# A nanobody against a carboxypeptidase regulatory-like domain

The target is a carboxypeptidase regulatory-like domain-containing protein from unclassified Acidobacteriota.

Target sequence: MFSQPRPLLGQARPLLAQARNDPYVRYPAPPKSQAAIKNLVGEVVSSQGAKLAQAVVHLKDKKTLEVKTRIADAEGKYVFKGLDRDADYEVHAEYQGASSPNKNVSHFDDRDEIYLVLEIPSK

Starting nanobody (VHH, 118 residues): QVQLVESGGGLVQAGGSLRLSCVVSGSVINLHKMGWYRQAPGKQRELVAAIDTGGNTYYVDSVKGRFTISKDNAKKTVYLQMNSLKPEDTADYFCNLRLRGRYYRTVWGQGTQVTVSS

Modelled complex:
Amino acid sequence: MFSQPRPLLGQARPLLAQARNDPYVRYPAPPKSQAAIKNLVGEVVSSQGAKLAQAVVHLKDKKTLEVKTRIADAEGKYVFKGLDRDADYEVHAEYQGASSPNKNVSHFDDRDEIYLVLEIPSK
Amino acid sequence: QVQLVESGGGLVQAGGSLRLSCVVSGSVINLHKMGWYRQAPGKQRELVAAIDTGGNTYYVDSVKGRFTISKDNAKKTVYLQMNSLKPEDTADYFCNLRLRGRYYRTVWGQGTQVTVSS
């Protein structure tokens, strides 16, 4: 009948205690931002909305000037994983000699996954 | 629990102005950044403006000189003053906040619609 367990394991309790010994202090899961890192995904399309497979997407770090490159897949999709949350980037696509306008990926944009459509102008 | 409520949207003629408000309720610890995003029908959500705790600001190029983000820490409110509005500014506007620290968290509001008629 008694079970005056130390109010540690499996028991609700202390309203407030040092974080270390309080069973109600949530220990969050590993930080999602560290594990998930910032990703840029999207599509390359024509001015009519057609998906442009084989388009070449350039991602430039605006401070270091490093450029990373991806080739759009059969559905016109591209992915850059693991962007630096403190960096600013420019991204654009090239397709058959034409280029999309640059788009920015700002360090102020805190989304874990940023989706950007890159449009190749026709004519 | 932290909640964000946007207000101030509506219908306005091109060239007009609106002021959006985002009121933060609940306890906010380790605030890092607050921002305004927008999403037009059929388009991707995009960052419009942001402000960090040091008062540094960001604006997307299409709104520079027309929009101003500001905050009132006493009222726990972030504002977006939108001047010289254009039909292409028509969108659902969302505020968010990001908590800094070991455990990043992002909180979004429900949105407020802005419609700019020509």

The site consists mainly of a target loop running from Ser106 to Asp112, together with Arg85 and the strand residue Tyr115. The nanobody's Lys33, Leu47, Ala50, Asp52 and Tyr58 gather around target Phe108. From its framework, Tyr37 hydrogen-bonds to target Asp109, Trp108 and the backbone of Arg45 hold target Arg111, and Gln44 rests against target Tyr115. Its third complementarity-determining region, CDR3, faces target Arg85 and Asp110.

Residues are numbered sequentially along each chain, not by an antibody scheme. All structures and binding changes here are computed predictions, not measurements.

## The middle of CDR3

The first candidate carries R102G, which removes a binder arginine that only grazes target Pro31. In the model, this probably makes no difference to binding. Gly102 brushes target Pro30, the nanobody shifts, and its Tyr37 loses its packing against target Asp109. The arginine seems to contribute little, and the starting design is retained.

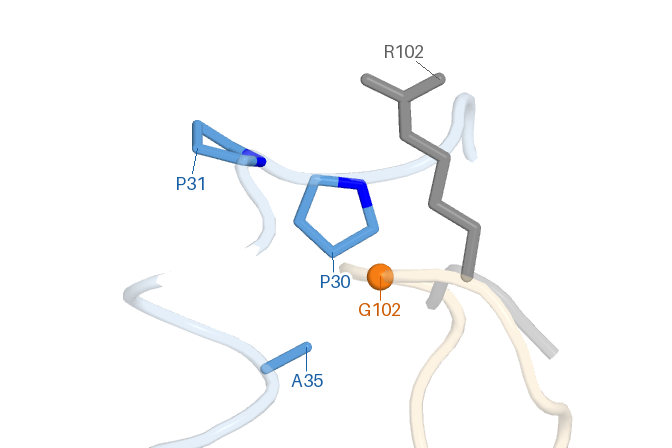
R102G, with the old side chain in gray, the new residue in orange, and target Pro30, Pro31 and Ala35 in blue. In every panel, a dashed line is a polar contact in that particular model; only those that persist from model to model count as bonds in the text.

Y103F takes the hydroxyl from the neighbouring tyrosine, which lightly touches target Pro30 and Pro31. There is reason to expect binding that is neither stronger nor weaker. Phe103 settles against Pro31, while a shift again costs binder Tyr37 its packing with target Asp109. Gain and loss may cancel, and the edit is set aside.

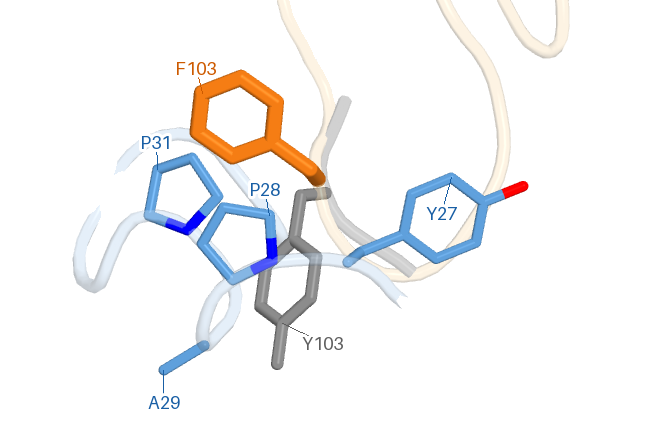
Y103F beside target Tyr27, Pro28, Ala29 and Pro31, with the old binder laid onto the new pose.

## The surface around target Phe108

A50W puts tryptophan in place of a CDR2 alanine that lies against target Phe108. Of the starting design and this variant, the better predicted binder is the starting design. The variant cannot be placed on the target with confidence, so its contacts are unknown. A plausible explanation is that the bulky indole takes space that Phe108 needs.

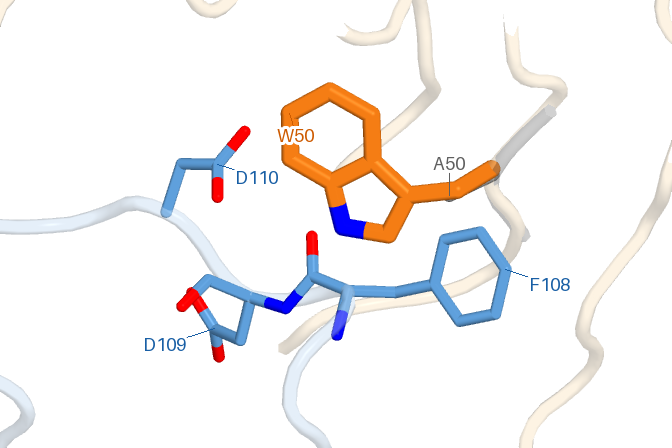
A50W laid onto the earlier design's pose, with target Phe108, Asp109 and Asp110.

## CDR3 opposite target Arg85 and Asp110

R98T replaces a binder arginine that rests on target Asp110 and lies near the like charge of target Arg85. With this edit, the nanobody is predicted to bind far better. It adopts a different pose, in which Thr98 both packs against Asp110 and hydrogen-bonds to it. Relief of repulsion and the fit of a compact polar side chain probably both help. This candidate becomes the best design so far.

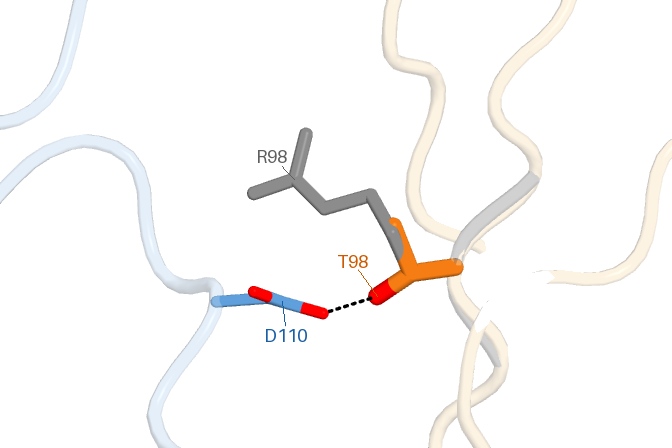
R98T beside target Asp110, with the old binder laid onto the new pose.

Y104H changes the CDR3 ring that leans on target Arg85. The prediction is that it improves binding. His104 keeps that contact, hydrogen-bonds to Arg85 and to the backbone of target Asp110, and packs against Asp110 too. The smaller ring's nitrogens apparently suit these polar partners, even though the pose shifts and binder Tyr103 loses a contact with target Gln34. The edit is carried forward with R98T.

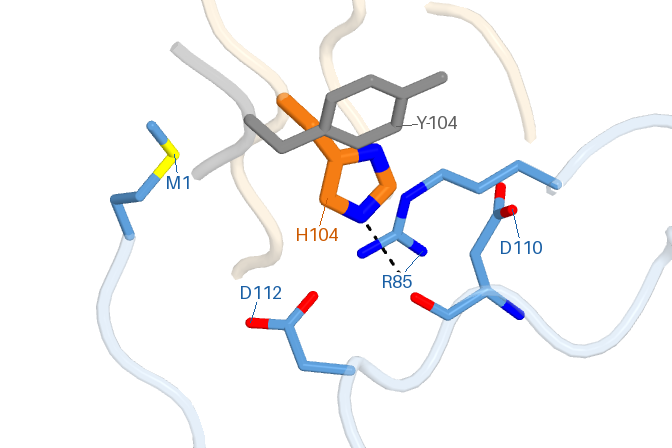
Y104H with target Met1, Arg85, Asp110 and Asp112.

## The edge of CDR2

T57I substitutes a hydrophobic side chain for a binder threonine that only just reaches target Phe108. Binding is expected to be neither stronger nor weaker. Despite a shift in pose, Ile57 is just as marginal a contact, probably too distant to bury much surface. Thr57 stays.

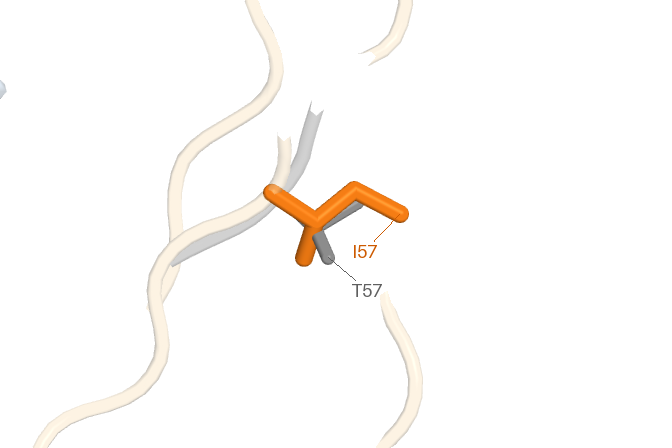
T57I with the old binder laid onto the new pose and no target residue close enough to draw.

## Along the length of CDR3

T106N alters a binder threonine in glancing contact with target Asp110. Between the best design so far and this variant, the model favors the variant. The pose shifts and Asn106 hydrogen-bonds to the backbone of Asp110, probably because its amide reaches farther than a threonine hydroxyl. The edit joins R98T and Y104H.

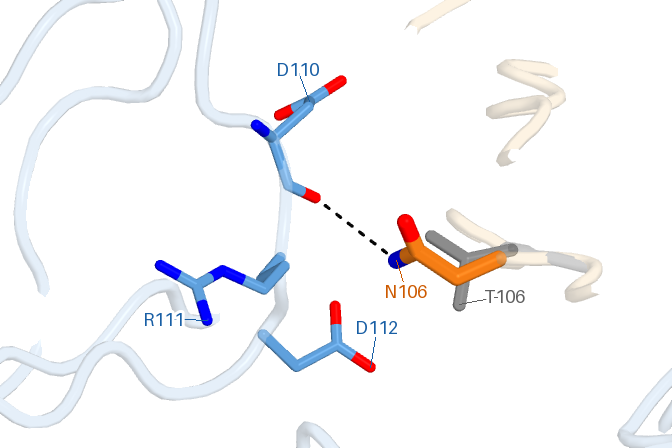
T106N near target Asp110, Arg111 and Asp112, with the old binder laid onto the new pose.

Y103L exchanges binder Tyr103, which by now has no lasting contact with the target, for leucine. With this edit, the nanobody is predicted to bind about equally well. Leu103 merely skims target Ala35, suggesting that the aromatic ring matters little here. The edit is not kept.

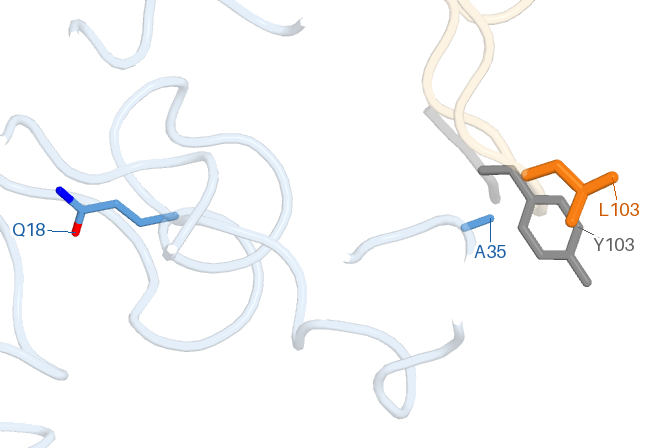
Y103L with target Gln18 and Ala35.

T98N puts an amide in place of binder Thr98, which at this stage packs against target Asp110 without its earlier hydrogen bond. The edit probably impairs binding, according to the model. Asn98 still lies against Asp110, and in the shifted pose binder Tyr37 even gains a hydrogen bond to that residue's backbone. The contacts do not explain the decline, and Thr98 stays.

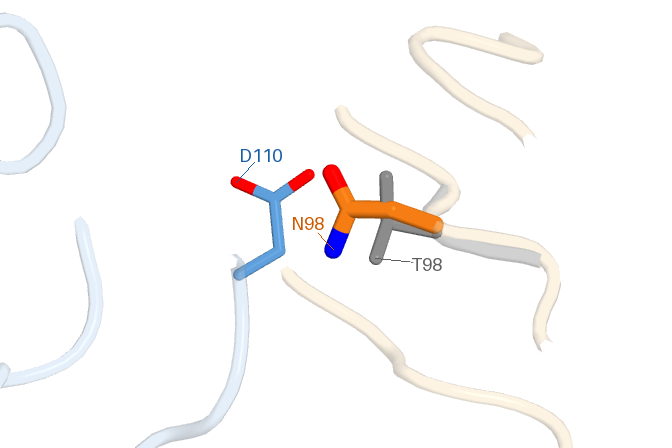
T98N beside target Asp110, with the old binder laid onto the new pose.

Y103R brings a positive charge to the position of the binder's unengaged Tyr103. There is reason to expect weaker binding. Arg103 finds target Ile37, but the pose shifts and binder Arg100 loses salt bridges to target Asp86 and Asp110, both acquired since the starting design. The peripheral contact seems a poor exchange for them, and the edit is dropped.

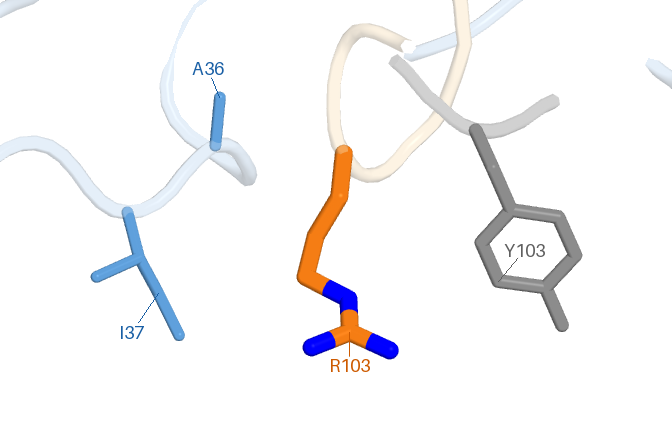
Y103R near target Ala36 and Ile37, with the old binder laid onto the new pose.

R105E reverses the charge of a binder arginine with no stable partner on the target. Of this variant and the best design so far, neither is predicted to be the better binder. Glu105 also finds no partner, which probably explains why its charge matters so little. Arg105 is retained.

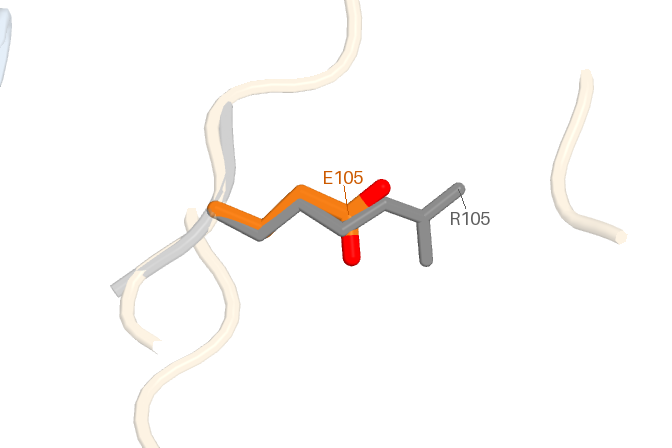
R105E with the old binder laid onto the new pose and no target residue near enough to show.

H104A removes the binder ring that hydrogen-bonds to target Arg85 and lies against both Arg85 and Asp110. If this edit is made, the nanobody is expected to bind worse. In a shifted pose, Ala104 keeps only the packing with Arg85. Tyrosine also offers that contact alone, so histidine's advantage likely comes from its hydrogen bonding and its contact with Asp110. His104 stays.

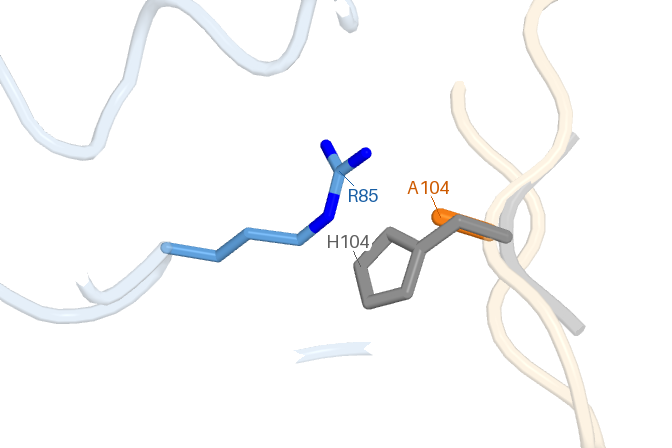
H104A beside target Arg85, with the old binder laid onto the new pose.

R100G deletes the binder side chain that forms salt bridges with target Asp86 and Asp110. The edit is predicted to impair binding. Gly100 makes no persistent contact, and the pose shifts. As with Y103R, loss of the bridges is the likely cause, although glycine may also loosen the loop. Arg100 is kept.

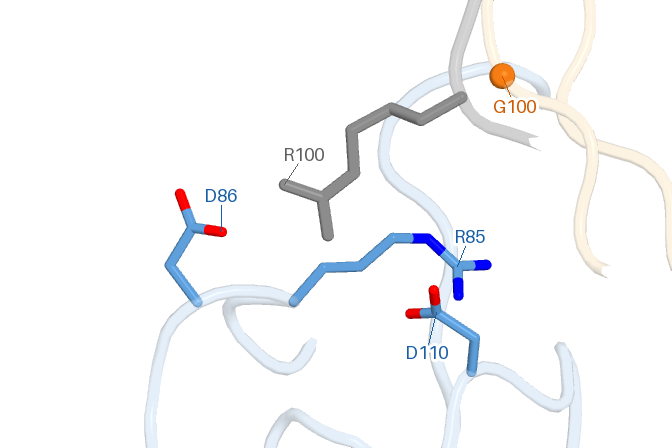
R100G with target Arg85, Asp86 and Asp110.

N106D turns the binder amide that hydrogen-bonds to the backbone of target Asp110 into a carboxylate. Binding is expected to weaken. The pose shifts, and Asp106 only grazes target Asp110 and Arg111. Aspartate has nearly the shape of asparagine, but it cannot donate a side-chain hydrogen bond and it brings negative charge near Asp110. Either difference could account for the result, and the edit is discarded.

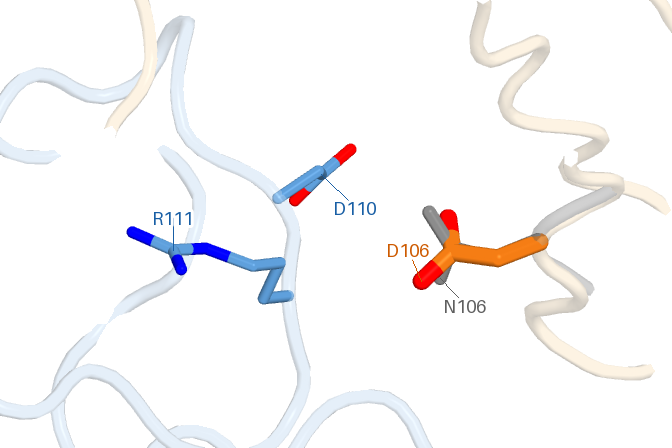
N106D near target Asp110 and Arg111, with the old binder laid onto the new pose.

N106S replaces the same backbone-bonding amide with a short hydroxyl side chain. Of the two designs, the best so far is the better predicted binder by a wide margin. The pose shifts and Ser106 has no consistent hold on the target. Like threonine, serine is probably too short to make the bond, though that alone may not explain so large a decline. Asn106 remains.

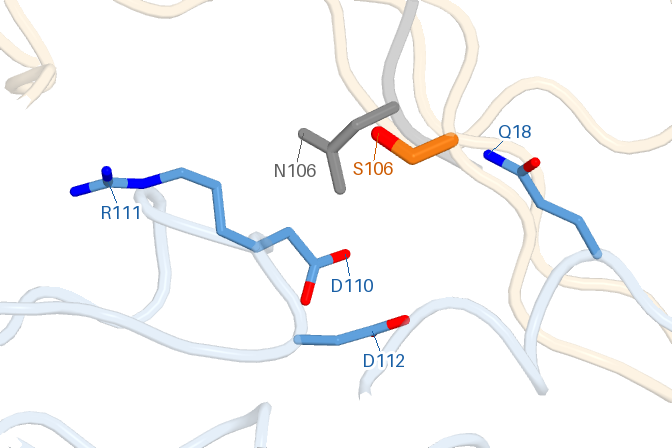
N106S with target Gln18, Asp110, Arg111 and Asp112.

T98P places proline where binder Thr98 rests against target Asp110. With this edit, the nanobody is predicted to bind worse. Pro98 keeps the contact in a shifted pose, so the contacts offer no clear cause. Proline's constrained backbone and missing amide hydrogen may disturb the base of CDR3. The edit is not carried forward.

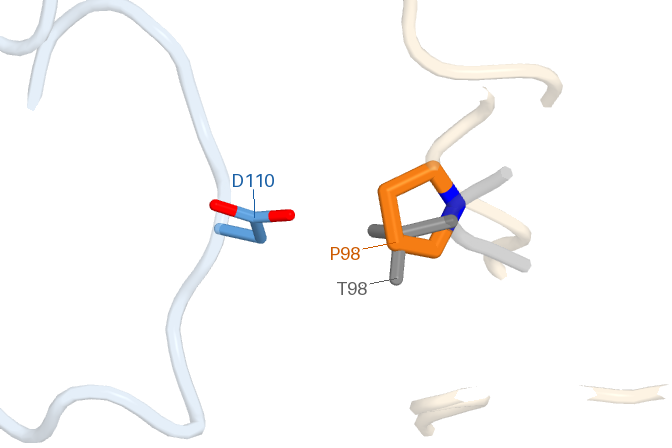
T98P beside target Asp110.

T98D swaps that same threonine, next to target Asp110, for aspartate. The model indicates that this probably impairs binding severely. The pose shifts, and Asp98 still lies against Asp110, putting two negative charges side by side. Since the similarly shaped but neutral asparagine costs less, repulsion is the likely source of the extra penalty. Thr98 is retained.

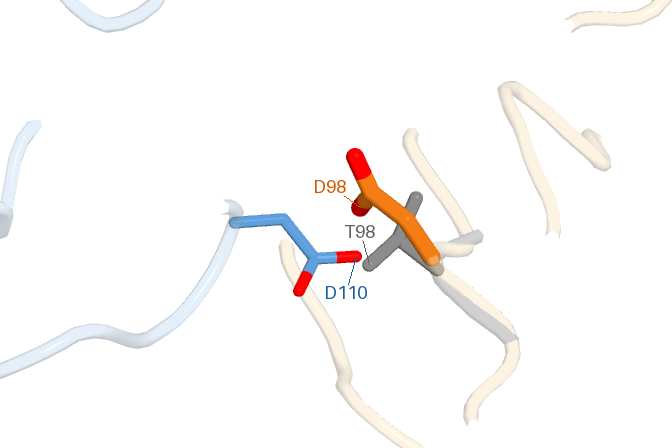
T98D beside target Asp110, with the old binder laid onto the new pose.

## The interface as a whole

The best design overall combines R98T, Y104H and T106N. It is predicted to bind far better than the starting nanobody, and its interface is modelled with confidence.

Final sequence: QVQLVESGGGLVQAGGSLRLSCVVSGSVINLHKMGWYRQAPGKQRELVAAIDTGGNTYYVDSVKGRFTISKDNAKKTVYLQMNSLKPEDTADYFCNLTLRGRYHRNVWGQGTQVTVSS

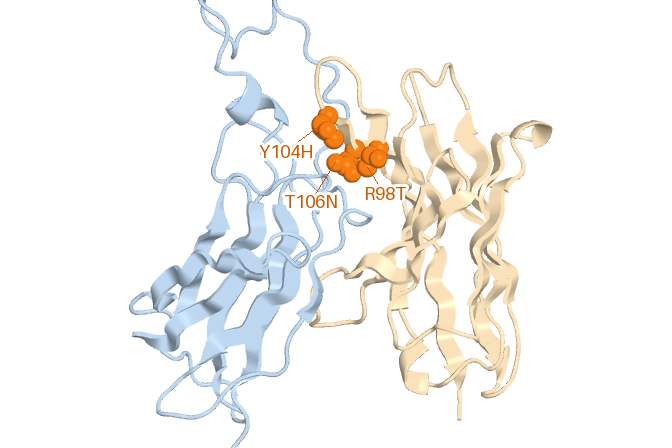
The final complex, with the target in pale blue, the binder in pale orange, and the side chains changed by R98T, Y104H and T106N as orange spheres.

The predictions favor a binder whose CDR3 surrounds target Asp110 with complementary side chains. At position 98, compact, neutral threonine does best of the residues tried. Arginine at 100 bridges target Asp86 and Asp110, histidine at 104 hydrogen-bonds to target Arg85 while lying against Asp110, and asparagine at 106 reaches the Asp110 backbone.

The rest of the modelled interface rests on binder Lys33, Leu47, Ala50, Asp52 and Tyr58 around target Phe108, and on framework Tyr37, Gln44, Arg45 and Trp108 along target Asp109, Arg111 and Tyr115. Of these, only position 50 is varied, and there small alanine is preferred to tryptophan. Binder positions 57, 102 and 105 tolerate the edits tried, and 103 accepts phenylalanine or leucine, all without predicted gain.

The predictions argue against bulk at 50, aspartate at 98 or 106, and arginine, asparagine or proline at 98. They also disfavor shortening the side chains at 100, 104 or 106, and placing arginine at 103, where a new peripheral contact comes with the loss of the Arg100 salt bridges.